# An antibody Fv against the 2Fe-2S ferredoxin of Buchnera aphidicola

The starting design was a 226-residue antibody Fv that sat across loops and short helices of the 2Fe-2S ferredoxin from Buchnera aphidicola subsp. Schizaphis graminum. All structures and binding effects described here were computed, and none was measured.

Target sequence: MPKIFFLPHKLLLPKGGCFECKEGETILNVALKNNIKLEHACEKSCACSTCHCIIRKGFLSLSGWSEKEEDVLDKAWGLESTSRLSCQAIIGNIDIEVQIPLYNTNYIIEN

Starting design: VH: QVQLVQSGAEVKKPGASVKVSCKAFGYTSTDDVIHWVRQAPGQGLEWVGWISLGYDLINYAQKFQGRVTMTRDTSISTAYMELSRLRSDDTAVYYCARSTLDLPYMGIWGQGTMVTVSS VL: DIQMTQSPSSVSASVGDRVTIACRASESIRRWLNWYQQRPGKAPQLLIYALDKLQSGVPSRFSGSGSGTDFTLTINSLQPEDFATYYCQQMNSTSSTFGGGTKLEIK

The predicted pose of the binder on its target:
Amino acid sequence: MPKIFFLPHKLLLPKGGCFECKEGETILNVALKNNIKLEHACEKSCACSTCHCIIRKGFLSLSGWSEKEEDVLDKAWGLESTSRLSCQAIIGNIDIEVQIPLYNTNYIIEN
Amino acid sequence: QVQLVQSGAEVKKPGASVKVSCKAFGYTSTDDVIHWVRQAPGQGLEWVGWISLGYDLINYAQKFQGRVTMTRDTSISTAYMELSRLRSDDTAVYYCARSTLDLPYMGIWGQGTMVTVSS
Amino acid sequence: DIQMTQSPSSVSASVGDRVTIACRASESIRRWLNWYQQRPGKAPQLLIYALDKLQSGVPSRFSGSGSGTDFTLTINSLQPEDFATYYCQQMNSTSSTFGGGTKLEIK
């Protein structure tokens, strides 16, 4: 079974974490199953960037990205070249390393 | 540093298959990905697909689904592309090119393998 | 599949000129657009990746820019060794498409 490694995140996962996951799951679903409260204001509809994450390892092993995801990501704070929407990124069959941006967390905590 | 060396030119008849090899020399890793790209004489570049050297991951261009098979032998750092049911418009130089699972660009290219399909 | 359209198909220019090559995508591809240079009789070589990042060893006279569906490769102060064909490429995890190429001829 592949594993997902979340890098340390000051508010959501201070020590980071490594979790088993299955091919076909989204990064967001694995995060939520493991009590990582990654923001997802649009409920997987690919209409907002609150579920933004950055892939540090295994970027090409994830599902392909669409024009809709690209348009939404253009508005994300802290956009990087391996950024994905965690609600749209489907896990393949290898381990991945994921970083959750602090900007999304800071903005959403006010809510 | 890393070099990709391909097998030699092939001449085939329509209906046959061809298998081209691409051996990686120098430092390689389990994250390496080998792409296959072809170029018909006087034409542009056409992506065929990619295979991971370290993992069981393969993606084929839709146009080649059902005719292309990509394999690897990790013990000798070699990737293979086999194209079946050849036709004259498959005549092209076939390149292999390297990327990683982390970054989607082809930084290192093989020398190319000419495949000629003639009746 | 995403279609990549390059223009012009060929261009003739003098040493020292500034040349631009356009690439248009059928869909938005804002992050992973790459440029390759292919000299006659040689394999392609990576020139620019991720829209505007120069590959190691590529002269600074080359630059990439654009957004959405419209992208350009610019060569400032054209040199004799820049005689080549240039290809843009969209790259995704499951698919990739090259433009038709632009042949640069130096007068």

Numbering is sequential along each chain, and binder residues are marked VH or VL.

CDR-H3 lay along target G58–L60. VH L101 made backbone-to-backbone hydrogen bonds with target F59 and L60, VH P104 rested against the same residues, and VH D102 hydrogen-bonded to the backbone of target G58. CDR-H2 covered target S61, N93 and I94, while CDR-L3 followed the target from L60 to W65. CDR-L1 faced an acidic stretch made of target E67, E70, D71 and D74, where VL R30 and R31 formed salt bridges. Beside them, VL W32 lay against target F59, W65 and S81.

Each mutant was built on, and compared with, the best design up to that point, called the baseline.

## CDR-L1 and CDR-H3

VL S28→H replaced a serine that lay against target E67, bonded to it through the backbone, and also hydrogen-bonded to target D71. When modeled, the mutation appeared to enhance binding, and the mutant became the baseline. Histidine kept the serine's contacts and added packing against D71, so its ring probably covered more of the acidic helix while still supplying a polar partner.

Other contacts shifted too. VH D102 gained packing against target K57 and a hydrogen bond to the F59 backbone, and VL R30 reached target E70. VH L101 lost its bond to target F59 and its contact with I94.

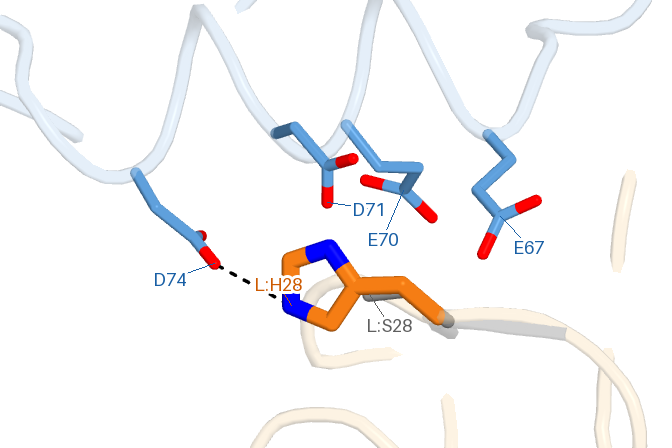
VL S28→H is shown with target E67, E70, D71 and D74, with the old side chain in gray, the new one in orange and target residues in blue. Each close-up shows one of several predicted models, with close polar atoms joined by dashes; the description keeps to bonds found in a majority of the models.

VH L103→T altered a CDR-H3 leucine that had no stable contact with the target. With threonine present, the binder's hold was predicted to tighten, and the mutation was carried forward. Threonine made no stable contact either, so the contacts did not explain the gain. A smaller, more polar residue may have suited the conformation or solvent exposure of the loop.

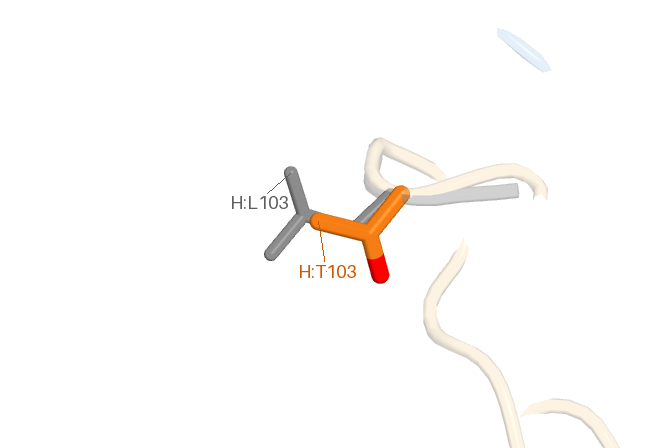
VH L103→T is shown with no target residue near enough to be drawn.

## CDR-L3 and the VH loops

VL N92→D changed an asparagine that lay against target G64 and W65 and hydrogen-bonded to the W65 backbone. In the presence of aspartate, predicted binding was greatly diminished, and the baseline was retained. Only the packing against W65 survived at this position, although VL R30 gained a salt bridge to target E70. Aspartate has nearly the shape of asparagine but lacks its side-chain hydrogen-bond donor. That loss, along with a negative charge near an acidic surface, probably accounted for the drop.

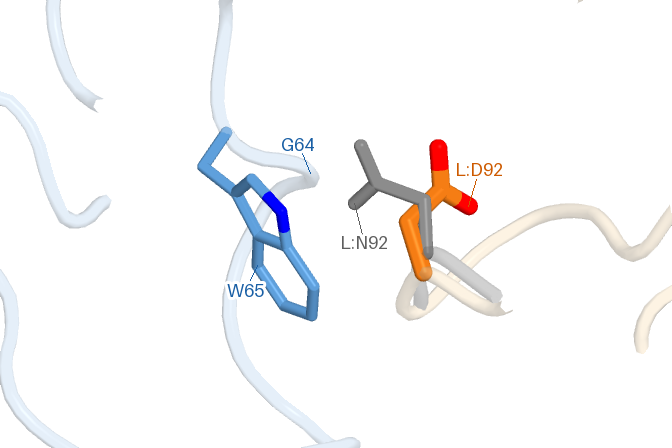
VL N92→D is shown beside target G64 and W65.

VL M91→Y put an aromatic ring in place of a methionine that only grazed target W65. The model estimated that this weakened binding sharply, and the mutation was dropped. Tyrosine packed against target L60, but VH P104 lost its contact with target F59 and VL N92 lost its bond to the target W65 backbone. The rigid ring seemed to gain its contact by displacing more useful ones nearby.

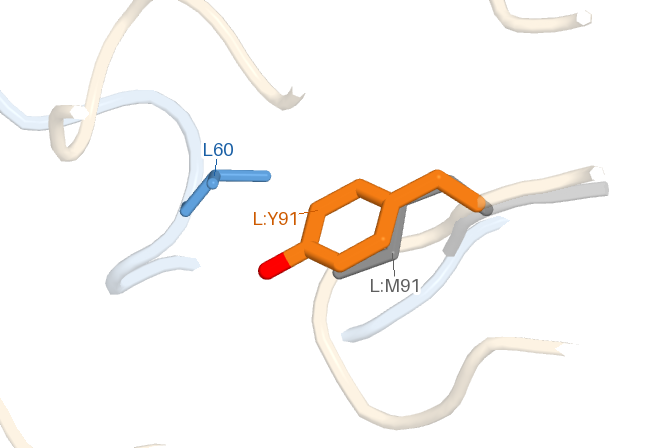
VL M91→Y is shown beside target L60.

VH Y55→A removed a CDR-H2 ring that rested on target I94. Scoring the mutant suggested essentially unchanged binding, and the baseline kept its tyrosine. Alanine still touched I94, while VL R30 lost its packing against target E70. The ring therefore appeared to add little at this position.

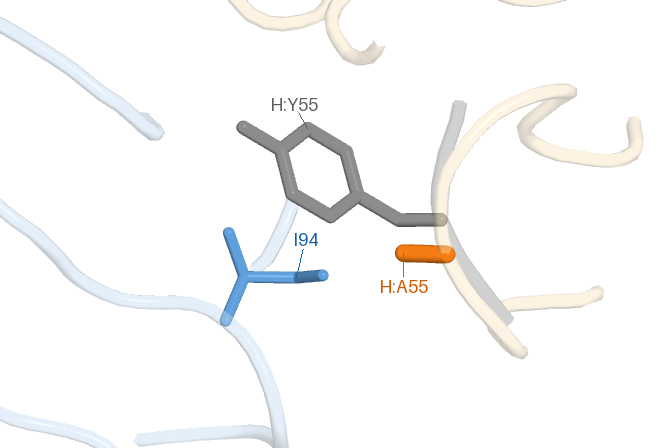
VH Y55→A is shown beside target I94.

VH D102→N neutralized the aspartate that lay against target K57 and hydrogen-bonded to the backbone of G58 and F59. Predicted binding was far down against the baseline, which stayed in place. The mutant could not be placed on the target with confidence, so no new contacts could be assigned. Because asparagine is about the same size, the result pointed to the carboxylate itself, which accepts hydrogen bonds well from backbone NH groups and may have been favored by the nearby lysine.

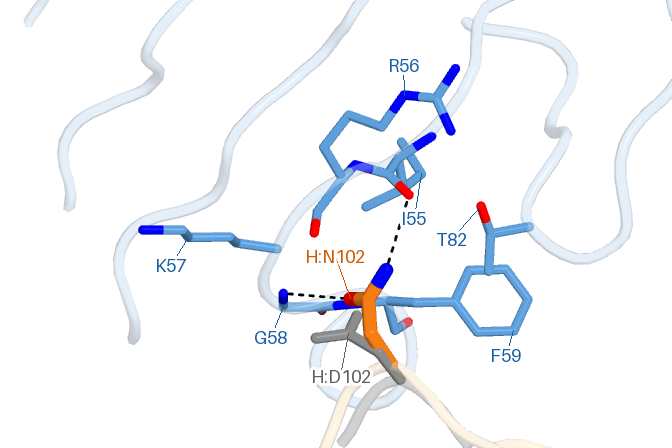
VH D102→N is shown with target I55, R56, K57, G58, F59 and T82.

VL S93→R lengthened a residue that sat against target L60 and hydrogen-bonded to the backbone of L62 and G64. As modeled, arginine appeared to impair binding severely, and it was not kept. It made only glancing contact with target L60, G64 and W65. CDR-L1 also rearranged: VL R30 left target D74 for W65, E70 and the S83 backbone, and VL R31 lost its own bond to that backbone. The site was probably too confined for a long, charged side chain.

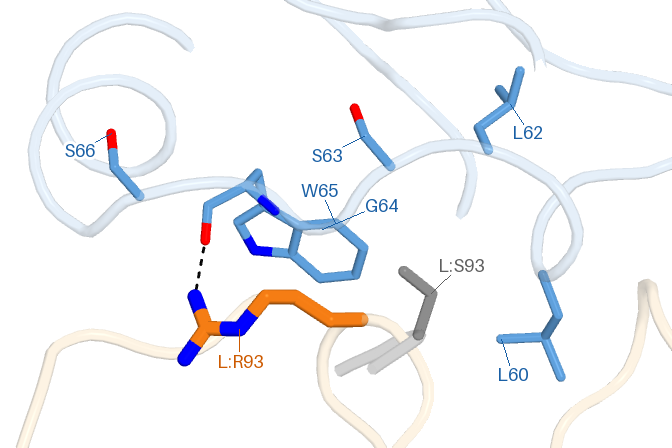
VL S93→R is shown with target L60, L62, S63, G64, W65 and S66.

VH D102→M placed a flexible, nonpolar side chain where aspartate met target K57, G58 and F59. With methionine there, the binder's hold was expected to loosen greatly, and aspartate was retained. No reliable bound arrangement emerged. Methionine is a poor hydrogen-bond acceptor and presumably could not replace the carboxylate against the target backbone.

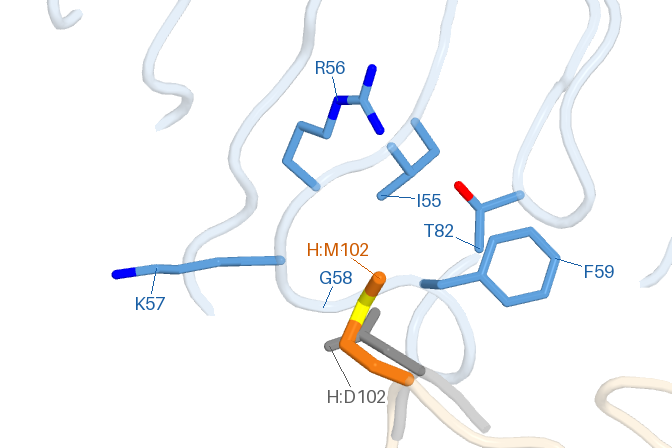
VH D102→M is shown with target I55, R56, K57, G58, F59 and T82.

VH Y55→R introduced a positive charge at the tyrosine that touched target I94. In its presence, modeled binding appeared diminished, and the baseline stood. Arginine still packed against I94, so the contacts did not account for the loss. Since alanine had been tolerated, a charge beside a hydrophobic residue was a likelier cause than removal of the ring.

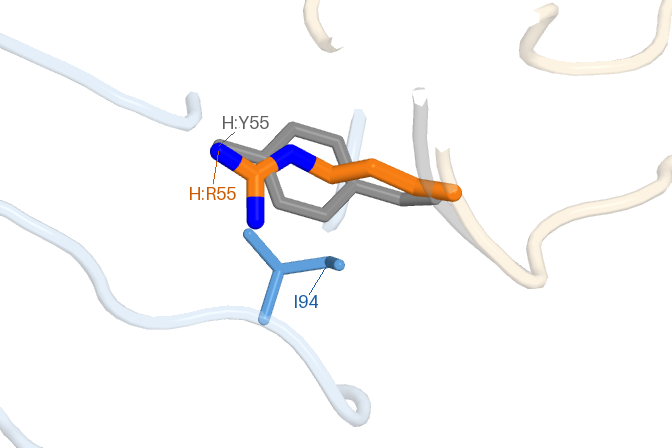
VH Y55→R is shown beside target I94.

VH D102→Y substituted a bulky aromatic residue for the aspartate that contacted target K57 and bonded to G58 and F59. The model estimated a large loss of binding, and the mutant was set aside. Its position on the target was uncertain. Tyrosine may have crowded the site, but the asparagine result suggested that losing the carboxylate was enough.

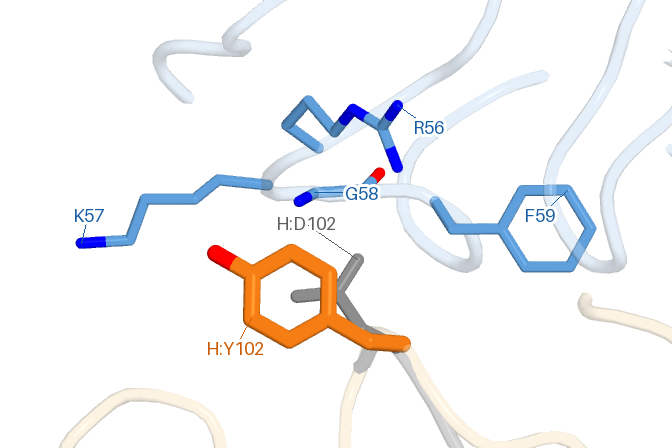
VH D102→Y is overlaid on the earlier design's pose, with target R56, K57, G58 and F59.

## Around target L60 and W65

VH T100→V exchanged a hydroxyl for a methyl group on a CDR-H3 residue that only brushed target L60. Scoring suggested far poorer binding, and threonine stayed. The mutant gave no dependable complex, and so slight an original contact could not explain the effect. Valine and threonine are similar in shape, so the hydroxyl may have helped hold CDR-H3 in its binding conformation.

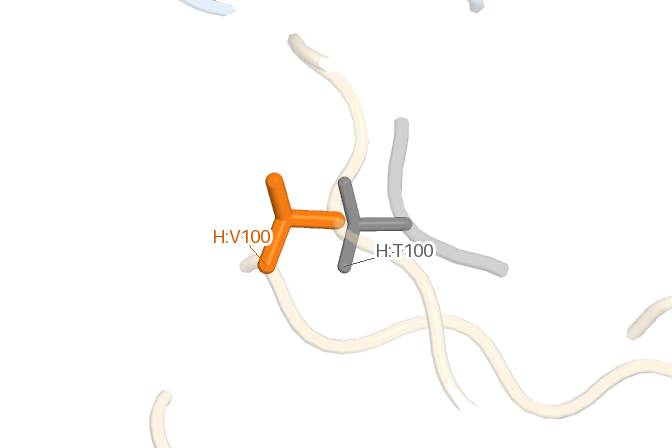
VH T100→V is shown with no target residue near enough to be drawn.

VH W50→M replaced a CDR-H2 tryptophan in marginal contact with target L60. Predicted binding was about level with the baseline, and the mutation was not adopted. Methionine touched L60 just as lightly. VH L101 regained its contact with target I94 and VL S93 added a hydrogen bond to the target S63 backbone, without a net benefit. The indole ring seemed dispensable when another hydrophobic side chain took its place.

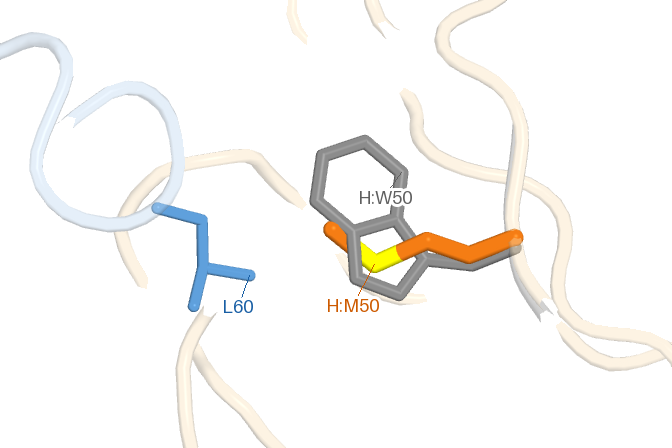
VH W50→M is shown beside target L60.

VL N92→W enlarged the asparagine that contacted target G64 and W65 and bonded to the W65 backbone. The modeled mutation appeared to impair binding greatly, leaving the baseline unchanged. No trustworthy pose was obtained. The indole was probably too large to fit against this loop and reproduce the amide's bond. Together with the aspartate mutant, this suggested a need for both compact size and a hydrogen-bond donor.

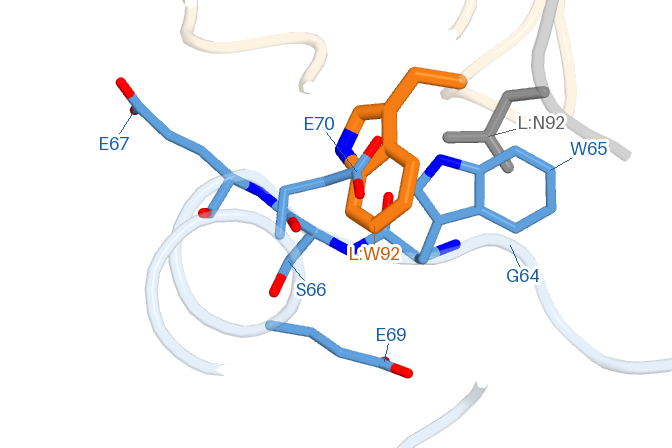
VL N92→W is overlaid on the earlier design's pose, with target G64, W65, S66, E67, E69 and E70.

VL S93→T added a methyl group to the serine that touched target L60 and bonded to the backbone of L62 and G64. With threonine present, the binder's hold was predicted to stay about the same, and serine was kept. Threonine preserved the L60 contact but not the hydrogen bonds. Those bonds therefore seemed inessential, which made bulk or charge the likelier explanation for the earlier arginine result.

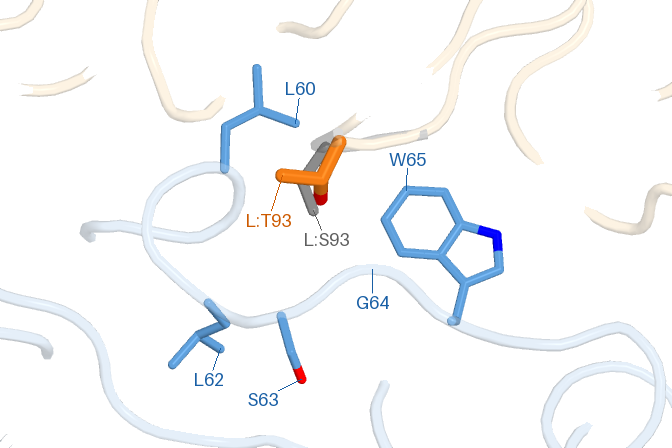
VL S93→T is shown with target L60, L62, S63, G64 and W65.

## The target loops at S81 and G58

VL R31→T shortened an arginine that formed a salt bridge with target E70, lay against S81 and hydrogen-bonded to the backbone of E80, S81 and S83. In the presence of threonine, computed binding appeared enhanced, and the mutant became the baseline. Threonine kept only the packing against S81. Its neighbor VL R30 took over the salt bridge to target E70 and gained contact with L73, giving up its bridge to D74, while VL H28 came to rest against that aspartate. The adjacent arginines may have competed for one patch, so that shortening one let the rest of the loop fit better.

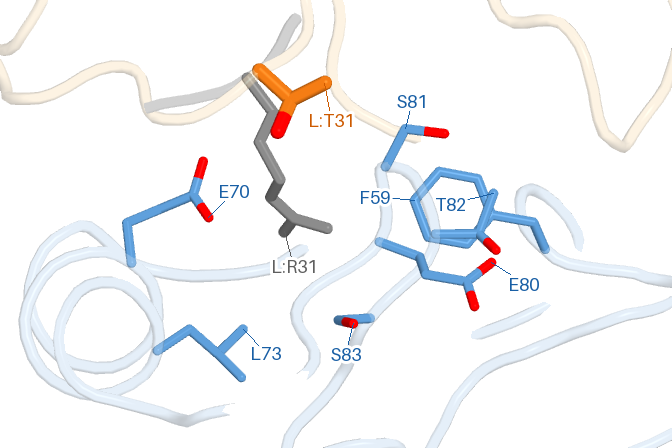
VL R31→T is shown with target F59, E70, L73, E80, S81, T82 and S83.

VH D102→Y was made again on this baseline, where the aspartate still contacted target K57 and bonded to the backbone of G58 and F59. The model estimated much weaker binding, and the mutation was not kept. Once more, the complex could not be modeled with confidence. The rearranged CDR-L1 apparently did not compensate for the missing carboxylate in CDR-H3.

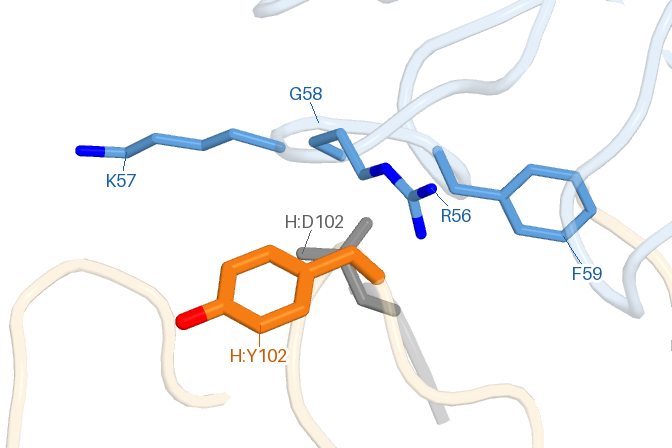
VH D102→Y is shown with target R56, K57, G58 and F59.

## The interface as a whole

The best design carried VL S28→H, VH L103→T and VL R31→T. It was predicted to bind far better than the starting design, and its interface was modeled with moderate confidence.

Best design: VH: QVQLVQSGAEVKKPGASVKVSCKAFGYTSTDDVIHWVRQAPGQGLEWVGWISLGYDLINYAQKFQGRVTMTRDTSISTAYMELSRLRSDDTAVYYCARSTLDTPYMGIWGQGTMVTVSS VL: DIQMTQSPSSVSASVGDRVTIACRASEHIRTWLNWYQQRPGKAPQLLIYALDKLQSGVPSRFSGSGSGTDFTLTINSLQPEDFATYYCQQMNSTSSTFGGGTKLEIK

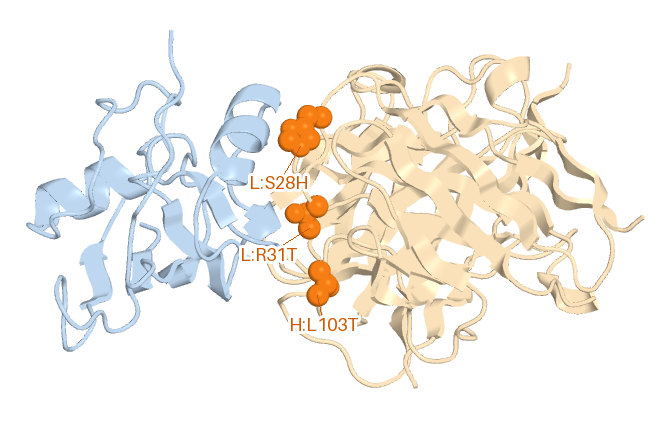
The whole complex is shown with the target in pale blue, the binder in pale orange and the side chains changed by VL S28→H, VH L103→T and VL R31→T as orange spheres.

The predictions favored a binder that met the target backbone with short polar side chains. Aspartate was preferred at VH 102, against target G58 and F59, and asparagine at VL 92, against target W65. Every replacement tried at either position carried a large predicted cost, even the closest chemical match. Around them, VH P104 and VL W32 supplied hydrophobic packing and VH L101 paired with the target L60 backbone, although none of these was tested by mutation.

Along the acidic helix, the predictions favored histidine at VL 28 and the short threonine at VL 31. This left VL R30 to bridge to target E70 and reach the backbone of E80 and S83, so more positive charge was not automatically better. Within CDR-H3, threonine was preferred over the hydrophobic alternative at both VH 100 and VH 103, despite little or no target contact.

VL 93 suited a small residue, either serine or threonine, while VH 55 tolerated alanine and VH 50 tolerated methionine. The changes to avoid, by these predictions, were large rings at VL 91 or 92, a negative charge at VL 92, arginine at VL 93 or VH 55, valine at VH 100, and loss of the carboxylate at VH 102.